# Mutations at the interface of an antibody Fv with a glycerol dehydratase reactivase subunit

The starting design was an antibody Fv modelled against a glycerol dehydratase reactivase beta/small subunit family protein from Enterobacterales. Every structure and change in binding described here was predicted, and none was measured.

Target: MQNLGIPKPPAVHLFYDEKIVSNDIIFQICMGLEEQGVPCQTSLQNTGESALQLGQRAARSSALRVGLGVSALGEAVLTHAQLPIDQALRSCAPESSLRKLRNIGANAGQLVKVIPFSEAT

Starting design: VH: QVQLVQSGAEVKKPGSSVKVSCKASGGSFSDDIIHWVRQAPGQGLEYLGYIIPIIGFKNYNEKFKGRVTITADKSTSTAYMELSSLRSEDTAVYYCARELLSSSSRGMAYWGQGTMVTVSS VL: DVVMTQSPLSLPVTLGQPASISCRSSQSLLDYRGNSKLYWFQQRPGQSPRRLIYKASNRASGVPDRFSGSGSGTDFTLKISRVEAEDVGVYYCMQDDELRPTFGQGTKLEIK

Modelled complex:
Amino acid sequence: MQNLGIPKPPAVHLFYDEKIVSNDIIFQICMGLEEQGVPCQTSLQNTGESALQLGQRAARSSALRVGLGVSALGEAVLTHAQLPIDQALRSCAPESSLRKLRNIGANAGQLVKVIPFSEAT
Amino acid sequence: QVQLVQSGAEVKKPGSSVKVSCKASGGSFSDDIIHWVRQAPGQGLEYLGYIIPIIGFKNYNEKFKGRVTITADKSTSTAYMELSSLRSEDTAVYYCARELLSSSSRGMAYWGQGTMVTVSS
Amino acid sequence: DVVMTQSPLSLPVTLGQPASISCRSSQSLLDYRGNSKLYWFQQRPGQSPRRLIYKASNRASGVPDRFSGSGSGTDFTLKISRVEAEDVGVYYCMQDDELRPTFGQGTKLEIK
Repeated sequence: MQNLGIPKPPAVHLFYDEKIVSNDIIFQICMGLEEQGVPCQTSLQNTGESALQLGQRAARSSALRVGLGVSALGEAVLTHAQLPIDQALRSCAPESSLRKLRNIGANAGQLVKVIPFSEAT
Repeated sequence: QVQLVQSGAEVKKPGSSVKVSCKASGGSFSDDIIHWVRQAPGQGLEYLGYIIPIIGFKNYNEKFKGRVTITADKSTSTAYMELSSLRSEDTAVYYCARELLSSSSRGMAYWGQGTMVTVSS
Repeated sequence: DVVMTQSPLSLPVTLGQPASISCRSSQSLLDYRGNSKLYWFQQRPGQSPRRLIYKASNRASGVPDRFSGSGSGTDFTLKISRVEAEDVGVYYCMQDDELRPTFGQGTKLEIK
């Protein structure tokens, strides 16, 4: 488990369930962030939380105030620390395409830069 | 009681710009999404874009990218929509609508009275 | 963008009879919680739009129970069980896929 006490690089945080159905989900989301030139810090979680709960904790832990949560089933949520609890800005259902997963990562980077979301291509 | 009051009707010449205001009362403005929608005479509703004032995030309909600017002033609870390079096709009633992020129902629950913008020539 | 297609576009109805409006989206509107992000609006002549139905089937506050919404995913229906004179206007479906809404073309309901 990543220790949140390490020096705080400015990064989007991604919290994901240890029982995730496929690590390719995390890889695709991270590639989307990389396309935007925004750092991502992943953290494996063993709490059984929903994607939204993980995303909200991730956002609150991020100096950039942006977080992604990925549940065991591969649901993904993008949110911001200042949004009301239980609100997602973007989400992916289970079994979302690789393009959609990569796009939610890109959207996280766009949120940090305060520019409009792109759509999956 | 939630209300949205828009600025008054405007008559503009082609090539100029218009800025419509939308003042919100009741509820928390900064935690909401303010949408802009227009309706040309005898036509349907056309989406323009939104702002989330608390985080300053904006998104625009691609059709209007480069011509529409949406802003908000949290201290006065007022959102603004500016449309530049006006053409006769931009003649329409412009509405603001409020989506409450604190509500589980979501959607554009509250609408302003509309602002008629006429582009003459 | 998600394309919303309504039918019919014009709906003359006899007072007191039922009315039904169809809305179809170009892609599924199901969110990660299983809700369909589909909304219905009524616009009476000369008025701003008014939200009738949220999340496909839930009536908004103050909306008479003669209005009902149904459907999931891509196919949705708005029904009025008994049309009244005050129901004249244009009805729009709208999708709200994570803050990028699009509207159907509208259905004009008239009393014949």

Residues are numbered sequentially along each chain. Those marked HC (heavy chain) or LC (light chain) belong to the antibody, and unmarked ones to the target.

CDR-H2 supplied much of the packing: HC Ile54 lay against Gln82, HC Ile55 against His80 and Gln82, HC Phe57 against Leu111 and Ile115 to Phe117, and HC Asn59 against Pro116. In CDR-H3, HC Leu101 covered Pro84, and both its backbone and HC Arg106 hydrogen-bonded to Gln87. LC Tyr32 rested on Val77 and Ser91, while CDR-L3 formed salt bridges from LC Glu98 to Arg90 and from LC Arg100 to Glu119.

## 1. HC Ile52Arg and LC Arg33Ala

The candidate carrying HC Ile52Arg and LC Arg33Ala scored far below the start, which remained the working design. HC Ile52 had grazed Leu83 and Leu89, and LC Arg33 had grazed Asp86. A charge beside leucines may have been unfavorable, but no reliable structure emerged and the mutations were not separated.

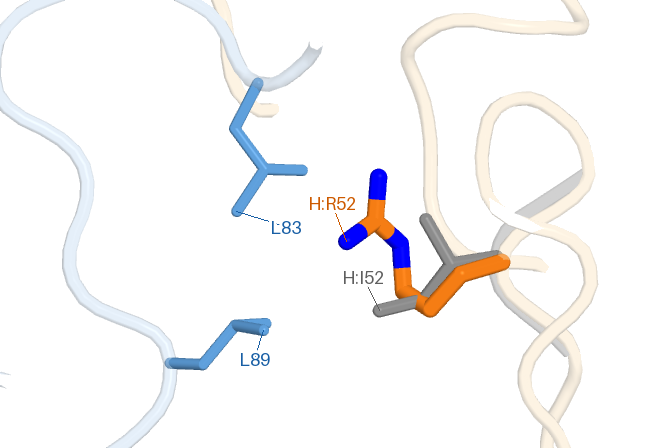
HC Ile52Arg overlaid on the earlier pose, with the old side chain gray, the new one orange, and target Leu83 and Leu89 blue. Each close-up shows one of several predicted models, with close polar atoms joined by dashes; a bond that most other predictions lack is treated as absent in the text.

## 2. HC Ile54Leu and LC Arg100Leu

With HC Ile54Leu and LC Arg100Leu, predicted binding was weaker. The new contacts were uncertain. The first mutation kept an aliphatic group at the position facing Gln82, whereas the second removed the charge paired with Glu119, making it the likelier cause.

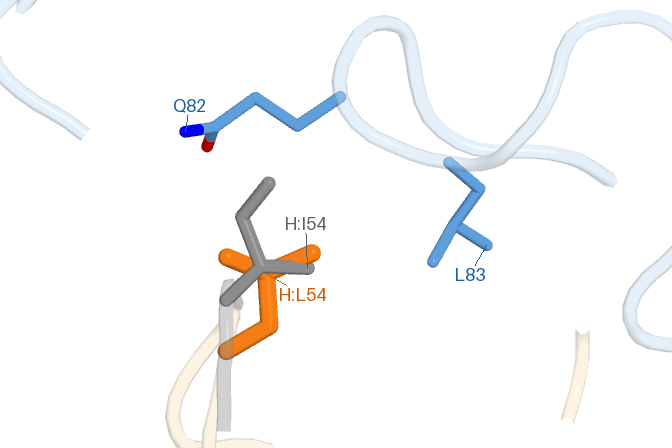
HC Ile54Leu beside target Gln82 and Leu83.

## 3. LC Arg100His

LC Arg100His ranked worse than the working design. The candidate could not be placed confidently, but histidine, shorter than arginine and mostly neutral, would be unlikely to preserve the salt bridge to Glu119.

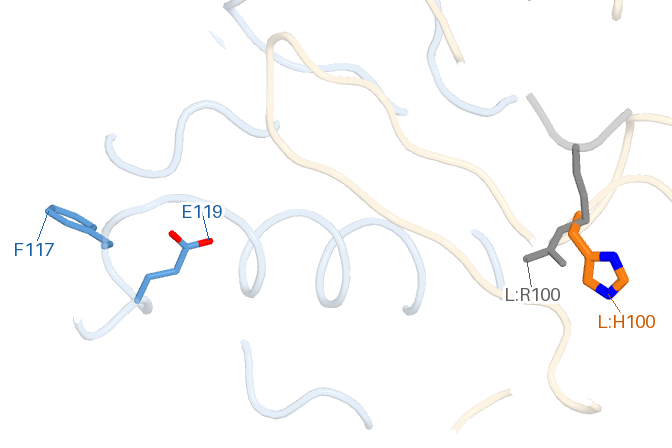
LC Arg100His with target Phe117 and Glu119.

## 4. HC Ile55Ser and LC Glu98Gln

Together, HC Ile55Ser and LC Glu98Gln were expected to reduce affinity greatly. Serine offers little surface to replace the packing on His80 and Gln82, and glutamine cannot form a salt bridge with Arg90. Either loss could have mattered, and the pose was too uncertain to check.

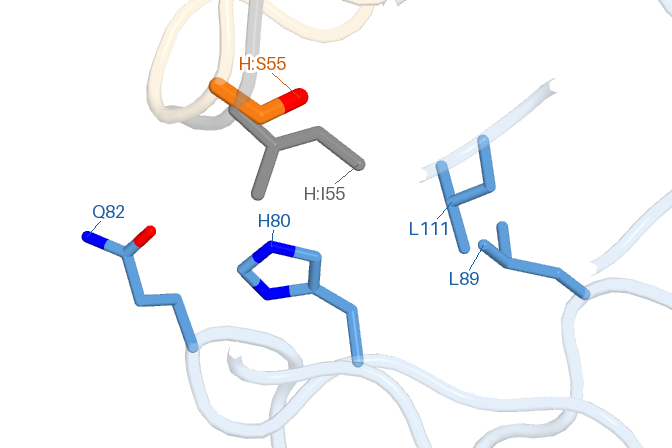
HC Ile55Ser overlaid on the earlier pose, among target His80, Gln82, Leu89 and Leu111.

## 5. HC Phe57Tyr

HC Phe57Tyr scored below the working design. Phenylalanine had occupied the nonpolar patch of Leu111, Ile115, Pro116 and Phe117. An added hydroxyl may be costly to bury there, although its position could not be established.

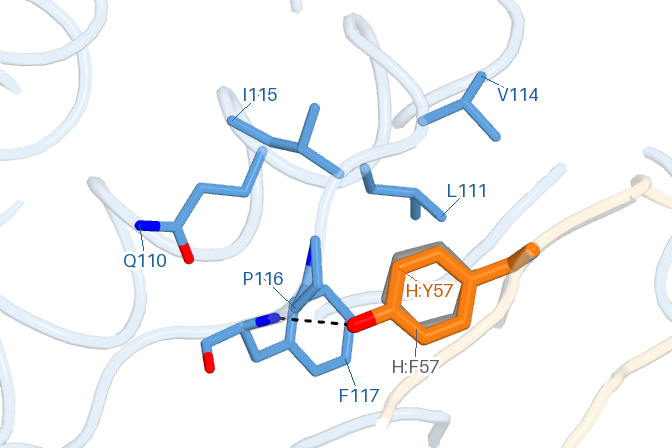
HC Phe57Tyr near target Leu111, Ile115, Pro116 and Phe117.

## 6. LC Tyr32Leu

In CDR-L1, LC Tyr32Leu was expected to hurt binding, leaving the start as the working design. No dependable pose resulted, but leucine may have covered Val77 and Ser91 less well than the longer, flat tyrosine.

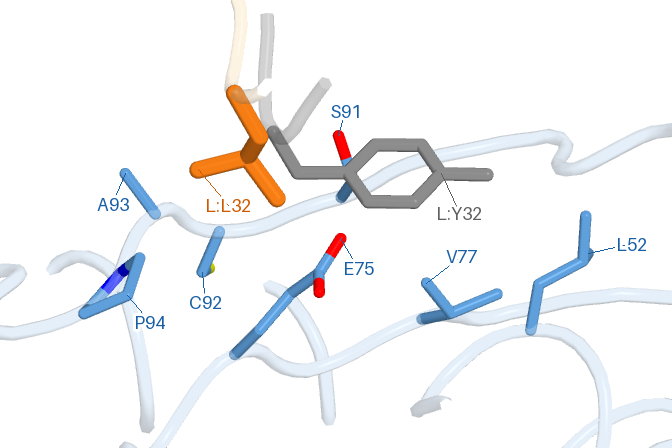
LC Tyr32Leu near target Leu52, Val77 and Ser91.

## 7. HC Asn59Asp

HC Asn59Asp ranked better and entered the working design. Where asparagine had lain against Pro116, aspartate contacted Phe117 and formed a salt bridge with Arg90. The backbone of LC Glu98 also gained a hydrogen bond to Arg90. The new ion pair apparently outweighed the proximity of like charges, HC Asp59 to Glu119 and LC Arg100 to Arg90.

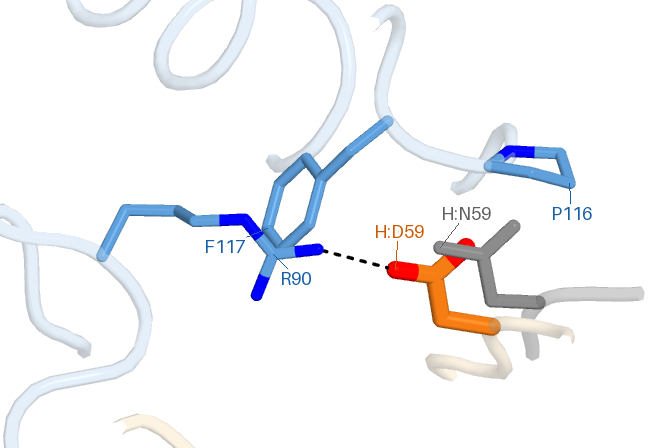
HC Asn59Asp with target Arg90, Pro116 and Phe117.

## 8. LC Glu98His and LC Arg100Trp

Combining LC Glu98His with LC Arg100Trp made predicted binding much weaker. The original pair had engaged Arg90, Ser91 and Glu119. Replacing both charges with rings plausibly spoiled the fit to this polar surface, though the new arrangement was unresolved.

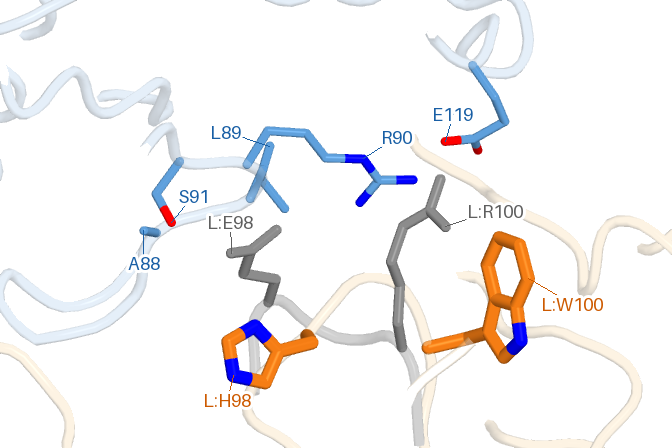
LC Glu98His and LC Arg100Trp overlaid on the earlier pose, near target Arg90, Ser91 and Glu119.

## 9. LC Glu98Asp

LC Glu98Asp was expected to enhance affinity greatly and was carried forward. Glutamate had lain against Arg90 and Ser91, with its backbone hydrogen-bonded to Arg90. Aspartate extended the packing to Leu89 and hydrogen-bonded instead to both the backbone and side chain of Ser91. Since the charge was unchanged, the shorter side chain probably placed its carboxylate better against this strand.

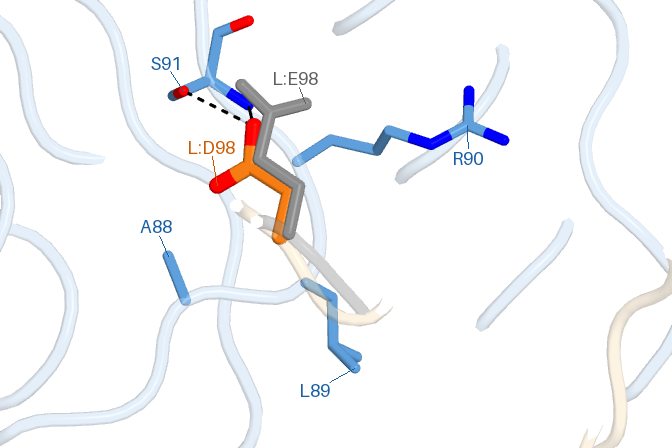
LC Glu98Asp alongside target Ala88, Leu89, Arg90 and Ser91.

## 10. HC Asp59Asn and LC Arg100Leu

The reversion HC Asp59Asn, paired with LC Arg100Leu, ranked far worse. Neither new residue held a steady contact, so the salt bridges to Arg90 and Glu119 disappeared. The Fv shifted, parting HC Ile52 from Leu83 and HC Tyr60 from Pro116. New contacts, including a salt bridge from LC Asp97 to target Lys100, evidently did not compensate.

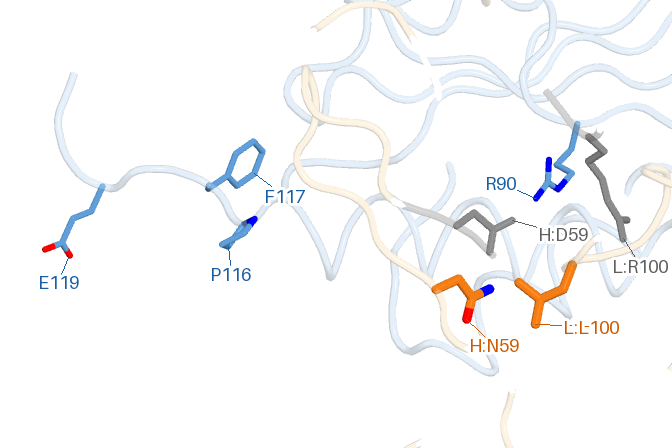
HC Asp59Asn and LC Arg100Leu with target Arg90, Pro116, Phe117 and Glu119.

## 11. HC Ile54Leu and LC Arg100Lys

HC Ile54Leu with LC Arg100Lys scored above the working design, and both were kept. Leucine settled against Gln82, which isoleucine by then only brushed. Lysine retained arginine's salt bridge to Glu119 and its contact with the like-charged Arg90. Comparison with candidate 2 suggested that keeping the positive charge mattered, but neither mutation could be credited alone with the gain.

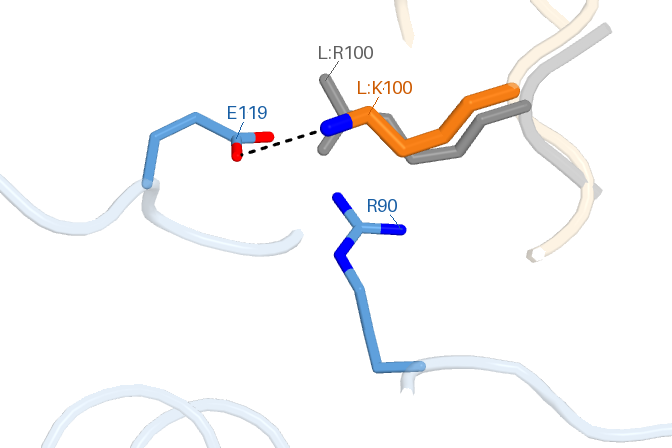
LC Arg100Lys beside target Arg90 and Glu119.

## 12. HC Asp59Asn and HC Arg106Tyr

HC Asp59Asn and HC Arg106Tyr were jointly expected to reduce affinity. Asparagine kept the packing on Phe117 and the hydrogen bond to its backbone, but lost the Arg90 salt bridge. Tyrosine found no stable partner, whereas arginine had touched Pro84, paired with Asp86 and hydrogen-bonded to Gln87. Both losses may have contributed.

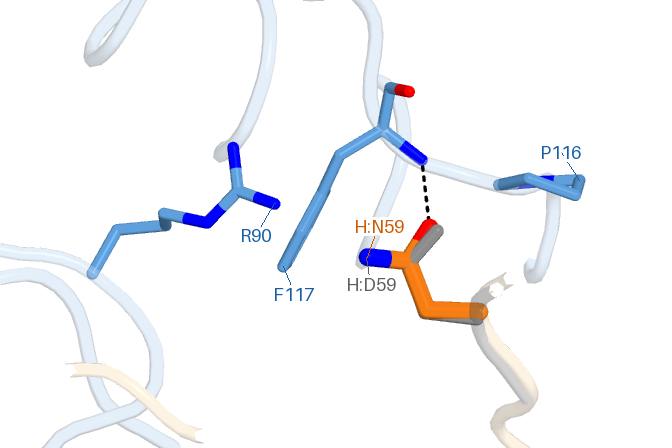
HC Asp59Asn near target Arg90, Pro116 and Phe117.

## 13. HC Phe57Leu

After HC Phe57Leu, predicted binding was far weaker. Leucine still met Leu111 and Phe117 and added Leu89, so its own contacts did not explain the drop. Elsewhere, HC Lys65 gained a salt bridge to Glu119, but HC Ile52 left Leu83 and HC Asp59 lost its hydrogen bond to Phe117. The ring may have steadied the surrounding loop.

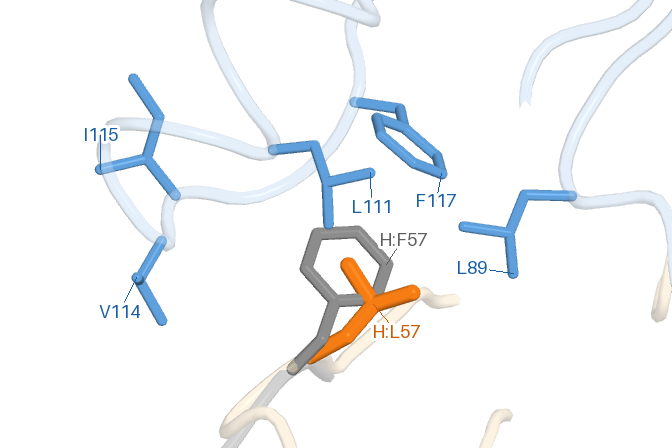
HC Phe57Leu among target Leu89, Leu111, Ile115 and Phe117.

## 14. HC Ile55Leu and HC Asp59Ser

The candidate with HC Ile55Leu and HC Asp59Ser scored far below the working design. Leucine kept His80 and Gln82 and reached Leu83, which HC Ile52 no longer covered. Serine merely skimmed Phe117, forfeiting the hydrogen bond there and the Arg90 salt bridge. That loss seemed the likelier cause, although it was not isolated.

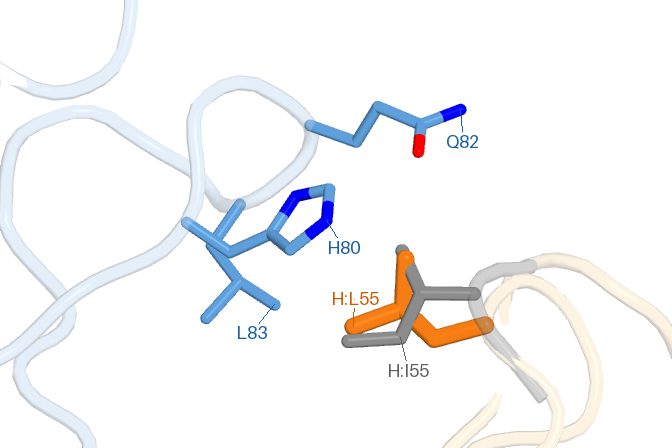
HC Ile55Leu beside target His80, Gln82 and Leu83.

## 15. LC Asp98His

LC Asp98His was expected to hurt binding severely. Histidine still lay against Arg90 and Ser91 and bonded to the serine side chain, but missed its backbone. Losing that bond, along with a negative charge near Arg90, probably explained the decline.

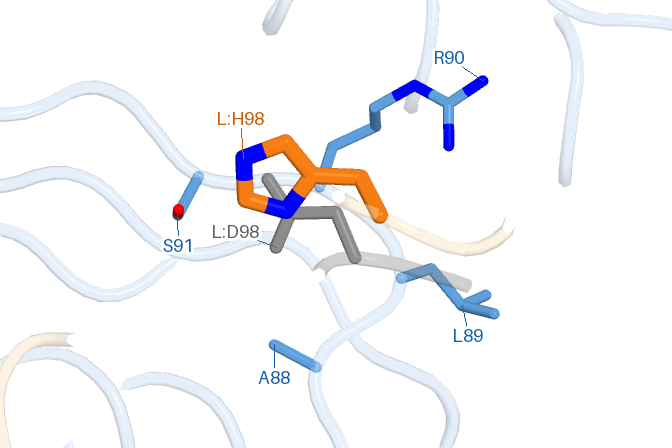
LC Asp98His alongside target Ala88, Leu89, Arg90 and Ser91.

## The resulting design and the target's preferences

Candidate 11 was the best overall and ranked far better than the start. It carried HC Ile54Leu, HC Asn59Asp, LC Glu98Asp and LC Arg100Lys, and its interface was predicted with confidence.

Final design: VH: QVQLVQSGAEVKKPGSSVKVSCKASGGSFSDDIIHWVRQAPGQGLEYLGYIIPLIGFKDYNEKFKGRVTITADKSTSTAYMELSSLRSEDTAVYYCARELLSSSSRGMAYWGQGTMVTVSS VL: DVVMTQSPLSLPVTLGQPASISCRSSQSLLDYRGNSKLYWFQQRPGQSPRRLIYKASNRASGVPDRFSGSGSGTDFTLKISRVEAEDVGVYYCMQDDDLKPTFGQGTKLEIK

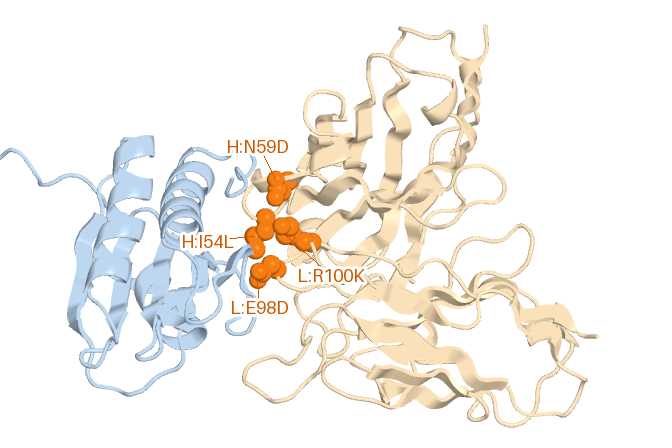
The final complex, with the target pale blue, the Fv pale orange, and side chains that differ from the start as orange spheres.

The predictions favored well-placed charges around Arg90, Ser91 and Glu119: aspartate at HC 59 for Arg90 and the Phe117 backbone, aspartate over glutamate or histidine at LC 98 for Ser91, and lysine or arginine at LC 100 for Glu119. They also favored phenylalanine over tyrosine or leucine at HC 57, against Leu111 and Phe117, and tyrosine over leucine at LC 32, which finally rested on Leu52 and Gln53.

Less certainly, because the evidence came from paired mutations, they favored aliphatic side chains at HC 52, 54 and 55 along His80, Gln82 and Leu83, and arginine at HC 106 for Asp86 and Gln87. The changes they most consistently disfavored were neutralizing the interface's salt bridges and adding polarity to the hydrophobic residues of CDR-H2.